User: The target is a DUF3574 domain-containing protein from Acetobacter.

Target sequence: MLVMLSACAEENAQHDPAPHNPHHTLSTQLGGHSFHPSNTAPDVFSATHENVEQESQARSTVCSALKAEPTLTLTLMFGLKRPQGADITQHEWQEFVKTTITPRFPSGLSILPVEGQWQDRVTGKIGQEPSRFVLISAPVSTPNLSQNIAEIRSSYQHRFNQQAVGVTITPSCSAF

Starting nanobody, numbered sequentially along the chain: EVQLVESGGGLVQAGGSLRLSCVASGITISNHTMAWYRQPPGNERDWVATIFKDRTDYADSVKGRFTVSRDNAKNTLYLQMNSLEPEDTATYYCWDERNGIWGQGTLVTVSS

A model of the two together, with the target as the first chain:
Amino acid sequence: MLVMLSACAEENAQHDPAPHNPHHTLSTQLGGHSFHPSNTAPDVFSATHENVEQESQARSTVCSALKAEPTLTLTLMFGLKRPQGADITQHEWQEFVKTTITPRFPSGLSILPVEGQWQDRVTGKIGQEPSRFVLISAPVSTPNLSQNIAEIRSSYQHRFNQQAVGVTITPSCSAF
Amino acid sequence: EVQLVESGGGLVQAGGSLRLSCVASGITISNHTMAWYRQPPGNERDWVATIFKDRTDYADSVKGRFTVSRDNAKNTLYLQMNSLEPEDTATYYCWDERNGIWGQGTLVTVSS
Repeated sequence: MLVMLSACAEENAQHDPAPHNPHHTLSTQLGGHSFHPSNTAPDVFSATHENVEQESQARSTVCSALKAEPTLTLTLMFGLKRPQGADITQHEWQEFVKTTITPRFPSGLSILPVEGQWQDRVTGKIGQEPSRFVLISAPVSTPNLSQNIAEIRSSYQHRFNQQAVGVTITPSCSAF
Repeated sequence: EVQLVESGGGLVQAGGSLRLSCVASGITISNHTMAWYRQPPGNERDWVATIFKDRTDYADSVKGRFTVSRDNAKNTLYLQMNSLEPEDTATYYCWDERNGIWGQGTLVTVSS
């Protein structure tokens, strides 16, 4: 739940903060935090490799049967609250999609209205923010994918004074 | 050296027109997202207009009065400003989204 948090700051953060004075990328997605690779017993290691191989083969079989191609599923996460002033309007949002997102992904995208929610770790109060998720399925071979994503995020941040736009990327296979 | 240099600012009476130019050197901007921002005296920088390929978008406050365009042969971004109002007084900045580069700005003052 990062969107309004991305409008706040992470002053105590990493030493190469890309965003401005108060905010973020999603580098804090490390659920268990840093993870030490283990010198554990070979049987644990062997089981992990075997499970990954079996899962990968099952996925490949379904993808082949559907004539699906390798893709990345992109989820871009946009907050609609501004740090100051009125919230981002539906008209402003629609124009941003039309001029900045769709031209970079003309084959299509899906937009989901979303309500972000979190608990403030200091006050304990529940915060909420209306948000938009943009879902895109892109072939893994799509040229300039990283650049297009970076440009969309940067444009939104500068145009609407946002600290961050969330992004998740999931390897997938897709048929259309 | 990569630079964006704005020009064309100045003093104009309300109702008048100006055309701002932003000349890029060290990069080719023809397929970049380019934008104009403005910073009124004592205020934060506000978005004005964006151009990407053949698509343009404008802040509500300037829609219908300002036009952003690009001349690829001259590697130059333009902002045509018509029907200027005193509230348009600001330093105007050119921005290249791909490289995250700002120009140094050109001052526009609109007098009553």

Model: All structures and changes in binding discussed here are computed predictions, with nothing measured in the lab.

User: What does R55S do in the binder's CDR2?

Model: R55S outperforms the starting nanobody in silico and becomes the working design. The arginine rests against target P103, whereas the serine lies against target T99. A short, neutral side chain may fit beside this helical stretch more easily than a long, charged one.

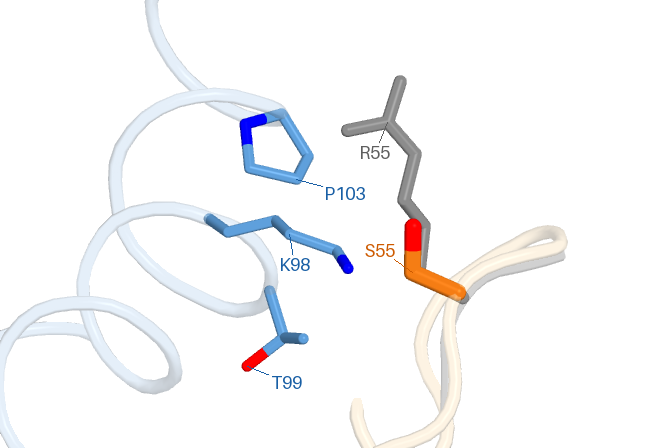
R55S is shown with the old side chain in gray, the new one in orange, and target K98, T99 and P103 in blue. Each close-up shows one of several predicted models, with close polar atoms joined by dashes; the text counts only contacts that most of the models share.

User: And E97R, in CDR3?

Model: E97R ranks far worse. The glutamate forms a salt bridge with target R104, hydrogen-bonds to target S155, and touches both S155 and the like-charged E151. With arginine, the binder has no reliable placement. Reversing the charge could turn the attraction to R104 into repulsion, and the longer side chain may crowd the site.

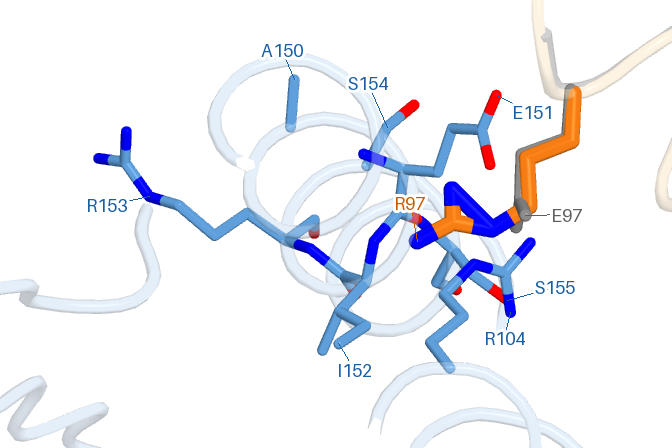
E97R is overlaid on the earlier pose, near target R104, E151, S154 and S155.

User: How does T50E in CDR2 fare?

Model: T50E is predicted to destabilize the complex, so threonine stays. Its hydrogen bond to target R159 gives way to a salt bridge, and the glutamate adds hydrogen bonds to target T100 and S155. Binder E97 also gains contact with target S154. However, binder Y37 loses its packing and backbone hydrogen bond with R159, and binder W95 loses contact with S155. These losses at the aromatic residues may outweigh the new polar bonds.

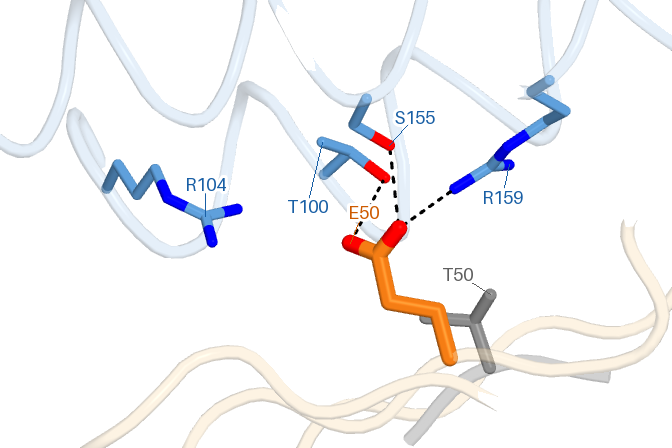
T50E appears with target T100, R104, S155 and R159.

User: What about F52L, in the same loop?

Model: The predicted effect of F52L is strongly negative. The phenylalanine ring lies against target P103 and R104, and the leucine mutant cannot be placed with confidence. Proline rings and arginine side chains both pair well with flat aromatic faces, which suggests that hydrophobicity alone is not enough here.

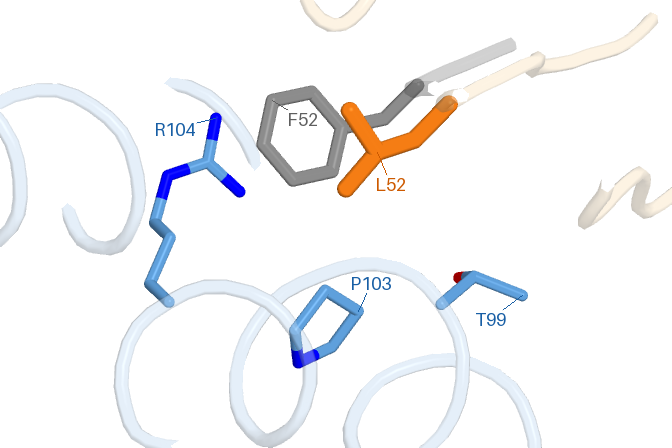
F52L is drawn beside target T99, P103 and R104.

User: What if F52V and E97D come together?

Model: This double mutant underperforms by a wide margin in silico, and its binding geometry is uncertain. Valine removes the ring that meets target P103 and R104, while aspartate keeps the negative charge but has less reach toward target R104 and S155. Either substitution, or both, could be responsible.

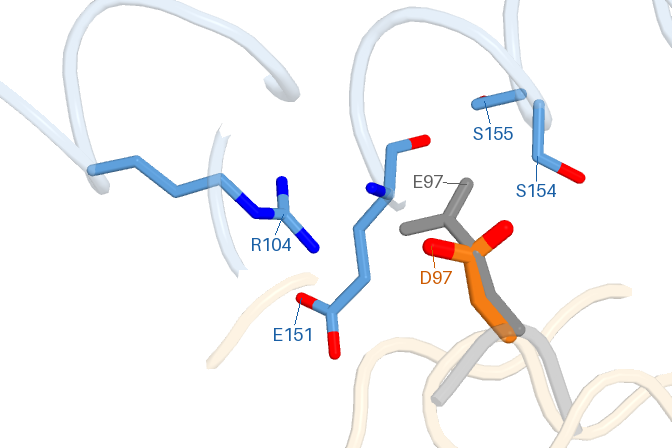
E97D is overlaid on the earlier pose, with target R104, E151, S154 and S155.

User: What happens with F52S?

Model: F52S ranks far below the working design, with no dependable pose to inspect. A small, polar serine presumably cannot cover the surface of target P103 and R104 as phenylalanine does.

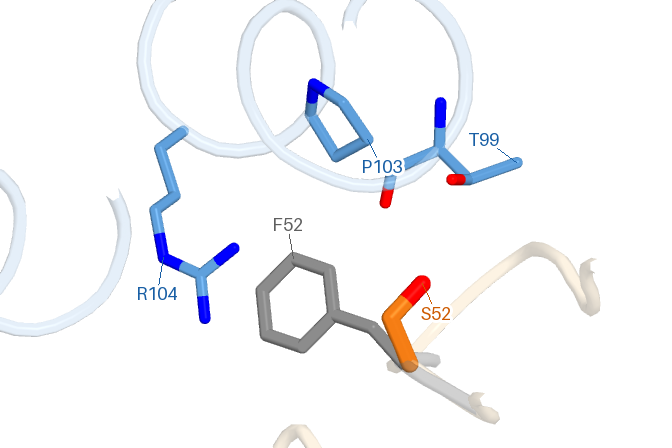
F52S is superimposed on the earlier pose, beside target T99, P103 and R104.

User: And F52Y?

Model: F52Y underperforms in silico, so the working design still carries only R55S. Tyrosine retains a ring that could meet target P103 and R104, yet the mutant's placement is uncertain. The added hydroxyl may need accommodating, but the contacts do not explain the drop.

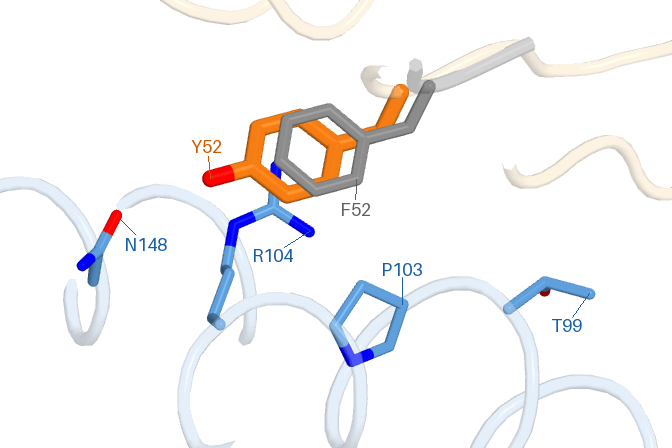
F52Y appears with target T99, P103, R104 and N148.

User: How about F52Y together with G100N in CDR3?

Model: The pair is predicted to stabilize the complex, and both substitutions join the working design. Y52 lies against target P103 and R104, just as phenylalanine does. G100 has no steady partner on the target, and N100 only grazes target H158. Binder D60 also comes near target E92, a like-charge pairing that is unlikely to help.

Since F52Y alone ranks worse, G100N makes the difference when tyrosine is present. Its faint contact hardly explains that, though replacing a flexible glycine might steady CDR3.

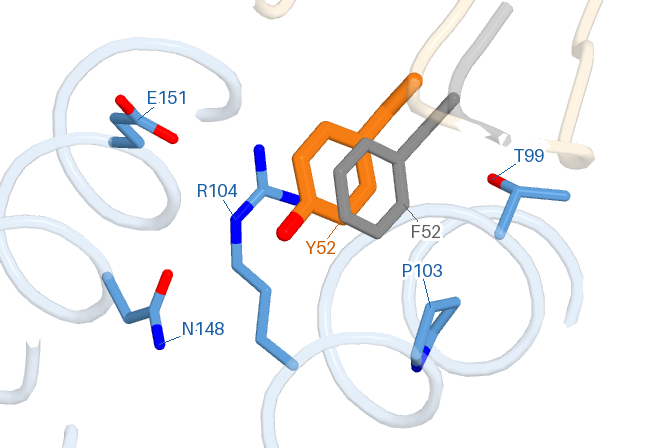
F52Y is shown among target T99, P103, R104, N148 and E151.

User: From there, what does S55T do?

Model: S55T ranks worse, and serine is kept. Both side chains touch target T99, so the contacts give no clear reason. Threonine's extra methyl group may be awkward in this space, or its branching may alter the shape of the loop.

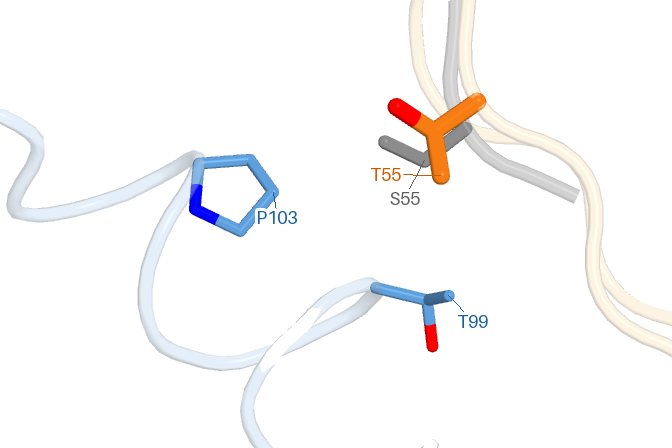
S55T is drawn next to target T99 and P103.

User: What about Y52Q with S55H?

Model: Their predicted effect is strongly negative, and no trustworthy arrangement of the complex emerges. Glutamine gives up the aromatic face against target P103 and R104, while histidine brings a ring to the spot where serine meets target T99. The two effects cannot be separated in this mutant.

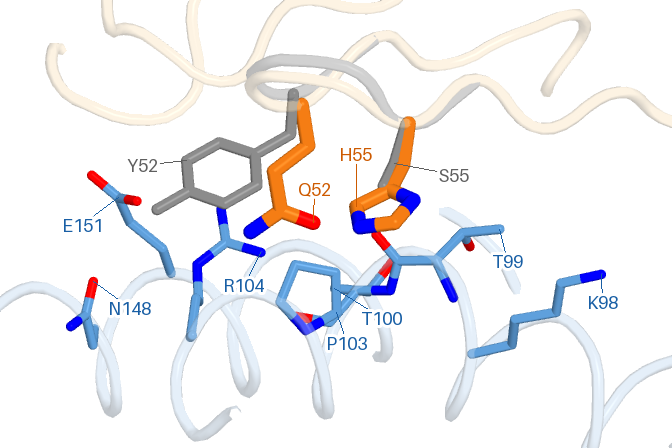
Y52Q and S55H are overlaid on the earlier pose, near target T99, P103 and R104.

User: And S55W by itself?

Model: S55W is predicted to destabilize the complex severely. The small serine against target T99 becomes the bulkiest side chain available, and the binder no longer has a well-defined position. Crowding against the target helix is a plausible cause.

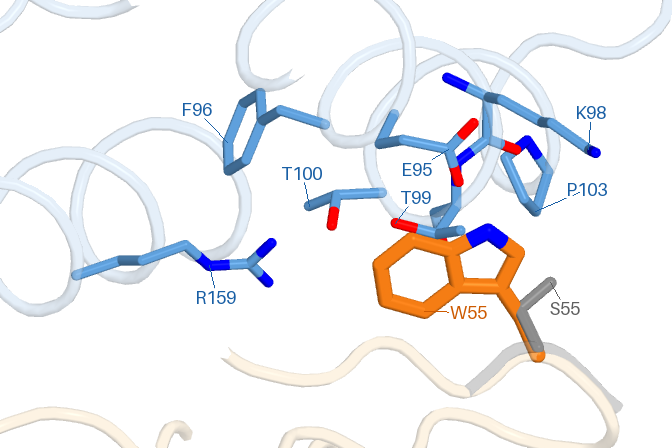
S55W is superimposed on the earlier pose, with target residues including E95, F96, T99 and P103.

User: What comes of D57N in CDR2 combined with E97N?

Model: This mutant ranks far worse and cannot be placed reliably. In the working design, D57 forms a salt bridge with target R159 and both touches and hydrogen-bonds to target T99, though it sits near the like-charged target E95. Binder E97 now lies against target E151 and S155, with a hydrogen bond to the S155 backbone. The amides remove both charges. Losing the R159 salt bridge is a plausible cost, but neither substitution is isolated here.

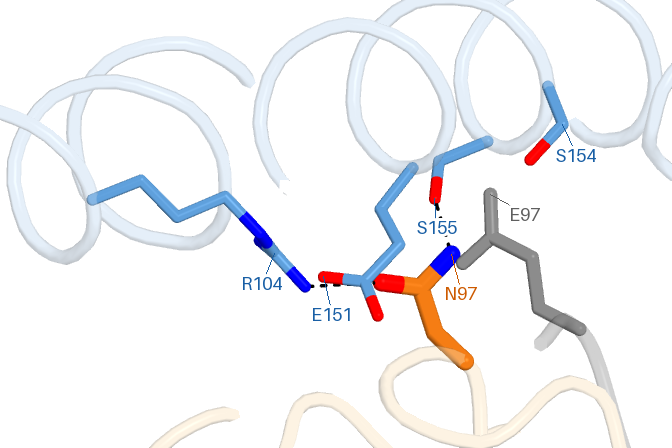
E97N appears with target R104, E151, S154 and S155.

User: How do Y52V and S55I fare together?

Model: They underperform heavily in silico, leaving the binding geometry unresolved. Valine lacks the ring that covers target P103 and R104, and isoleucine puts a larger, branched, nonpolar group beside target T99. Both resemble earlier unfavorable substitutions, though the share of each is unknown.

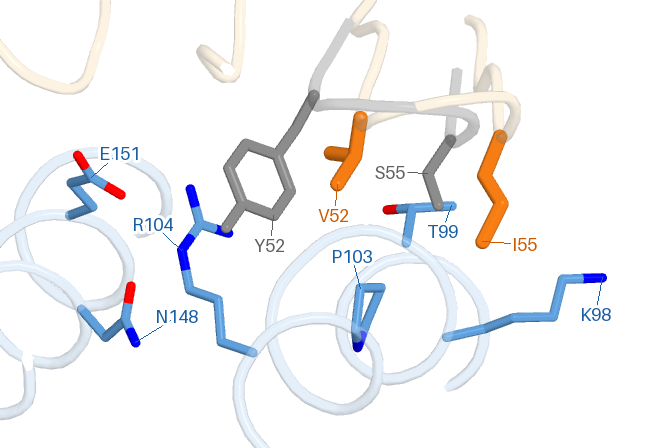
Y52V and S55I are drawn near target T99, P103 and R104.

User: What does E97R do in the current working design?

Model: E97R again ranks far worse, without a credible pose. It replaces the glutamate that meets target E151 and S155. Arginine might seem a natural partner for E151, but its failure in both backgrounds suggests that its bulk, or a positive charge near target R104, is poorly tolerated.

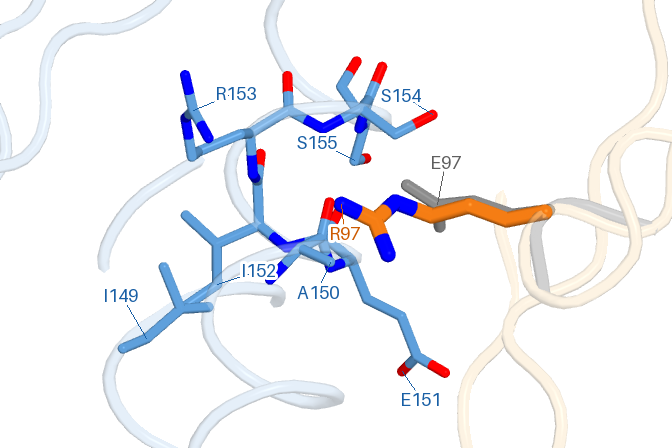
E97R is overlaid on the earlier pose, along target I149 through S155.

User: And Y52F with S55R?

Model: The predicted effect of this pair is negative, so Y52 and S55 remain. F52 keeps the contacts with target P103 and R104, while R55 meets P103 in place of serine's contact with target T99. Binder D60 is no longer close to target E92, but any relief is evidently insufficient. The result fits the earlier preference for serine over arginine, although Y52F may also contribute.

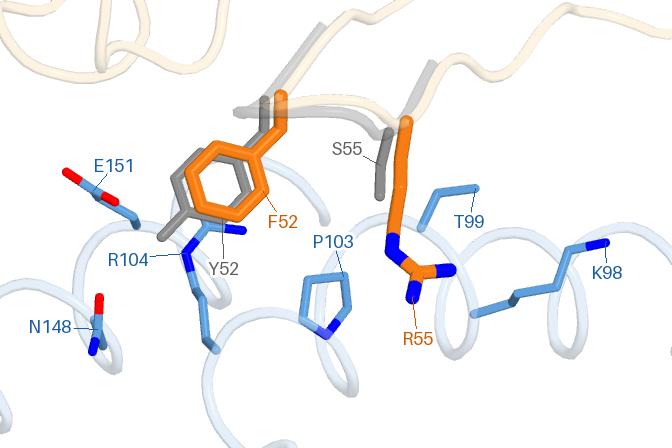
Y52F and S55R are shown with target K98, T99, P103 and R104.

User: What about Y52L?

Model: Y52L falls far behind the working design in silico, and its placement is uncertain. As with F52L, the likely reason is that a branched aliphatic side chain cannot reproduce a flat ring's fit against target P103 and R104.

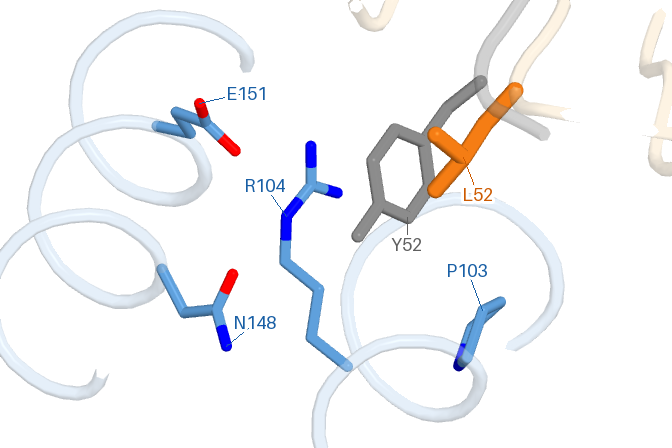
Y52L appears beside target P103, R104, N148 and E151.

User: What does E97A do?

Model: E97A ranks better and enters the working design. Alanine gives up glutamate's hydrogen bond to the target S155 backbone and only brushes target E151, S154 and S155. Meanwhile, binder T33 in CDR1 gains hydrogen bonds to E151 through its side chain and backbone, and binder D57 loses its hydrogen bond to target T99.

Removing a negative charge beside E151 may ease repulsion and let that residue engage T33. Unlike arginine, alanine does so without adding bulk or positive charge. Asparagine is also neutral, but it is larger, and its poor result is entangled with D57N.

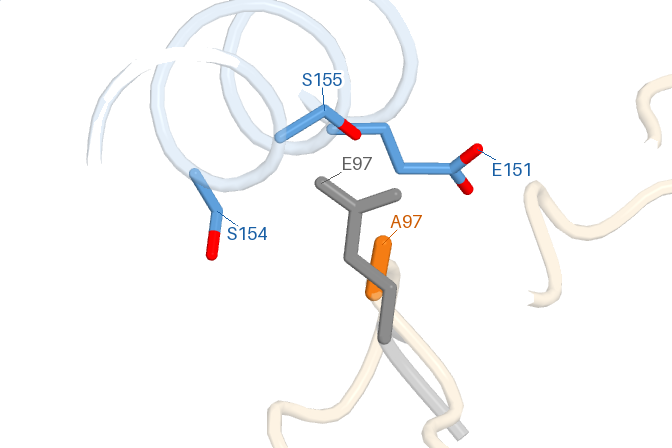
E97A is drawn with target E151, S154 and S155.

User: Which design is best overall?

Model: The design carrying F52Y, R55S, E97A and G100N ranks far better than the start, and its interface is predicted with moderate confidence.

Final sequence: EVQLVESGGGLVQAGGSLRLSCVASGITISNHTMAWYRQPPGNERDWVATIYKDSTDYADSVKGRFTVSRDNAKNTLYLQMNSLEPEDTATYYCWDARNNIWGQGTLVTVSS

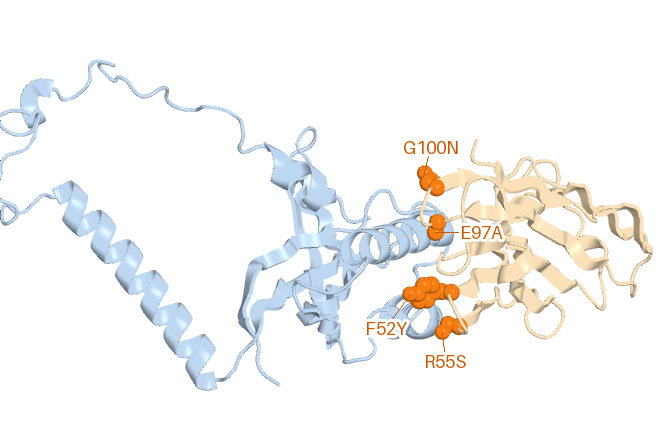
The whole final complex shows the target in pale blue and the binder in pale orange, with the side chains changed by F52Y, R55S, E97A and G100N as orange spheres.

User: What does this target want from a binder?

Model: The predictions favor aromatic side chains laid against the target's helices. Binder position 52 needs a ring against target P103 and R104, either phenylalanine or, when accompanied by N100, tyrosine. Binder Y37, W47, W95 and W102 together cover target S154, S155, H158 and R159, although no mutant tests them.

Polar contacts surround these rings in the modelled complex. Binder D57 offers a negative charge to target R159, binder T33 hydrogen-bonds to target R104 and E151, and binder R98 lies along target Q147 and E151. Small side chains are favored at binder positions 55 and 97, with serine beside target T99 and alanine beside target E151 and S155.

On the binder, the predictions argue against nonaromatic residues at 52, the larger threonine, arginine or tryptophan at 55, and arginine at 97. They also disfavor glutamate at 50, whose added salt bridge comes with a loss of aromatic contacts nearby.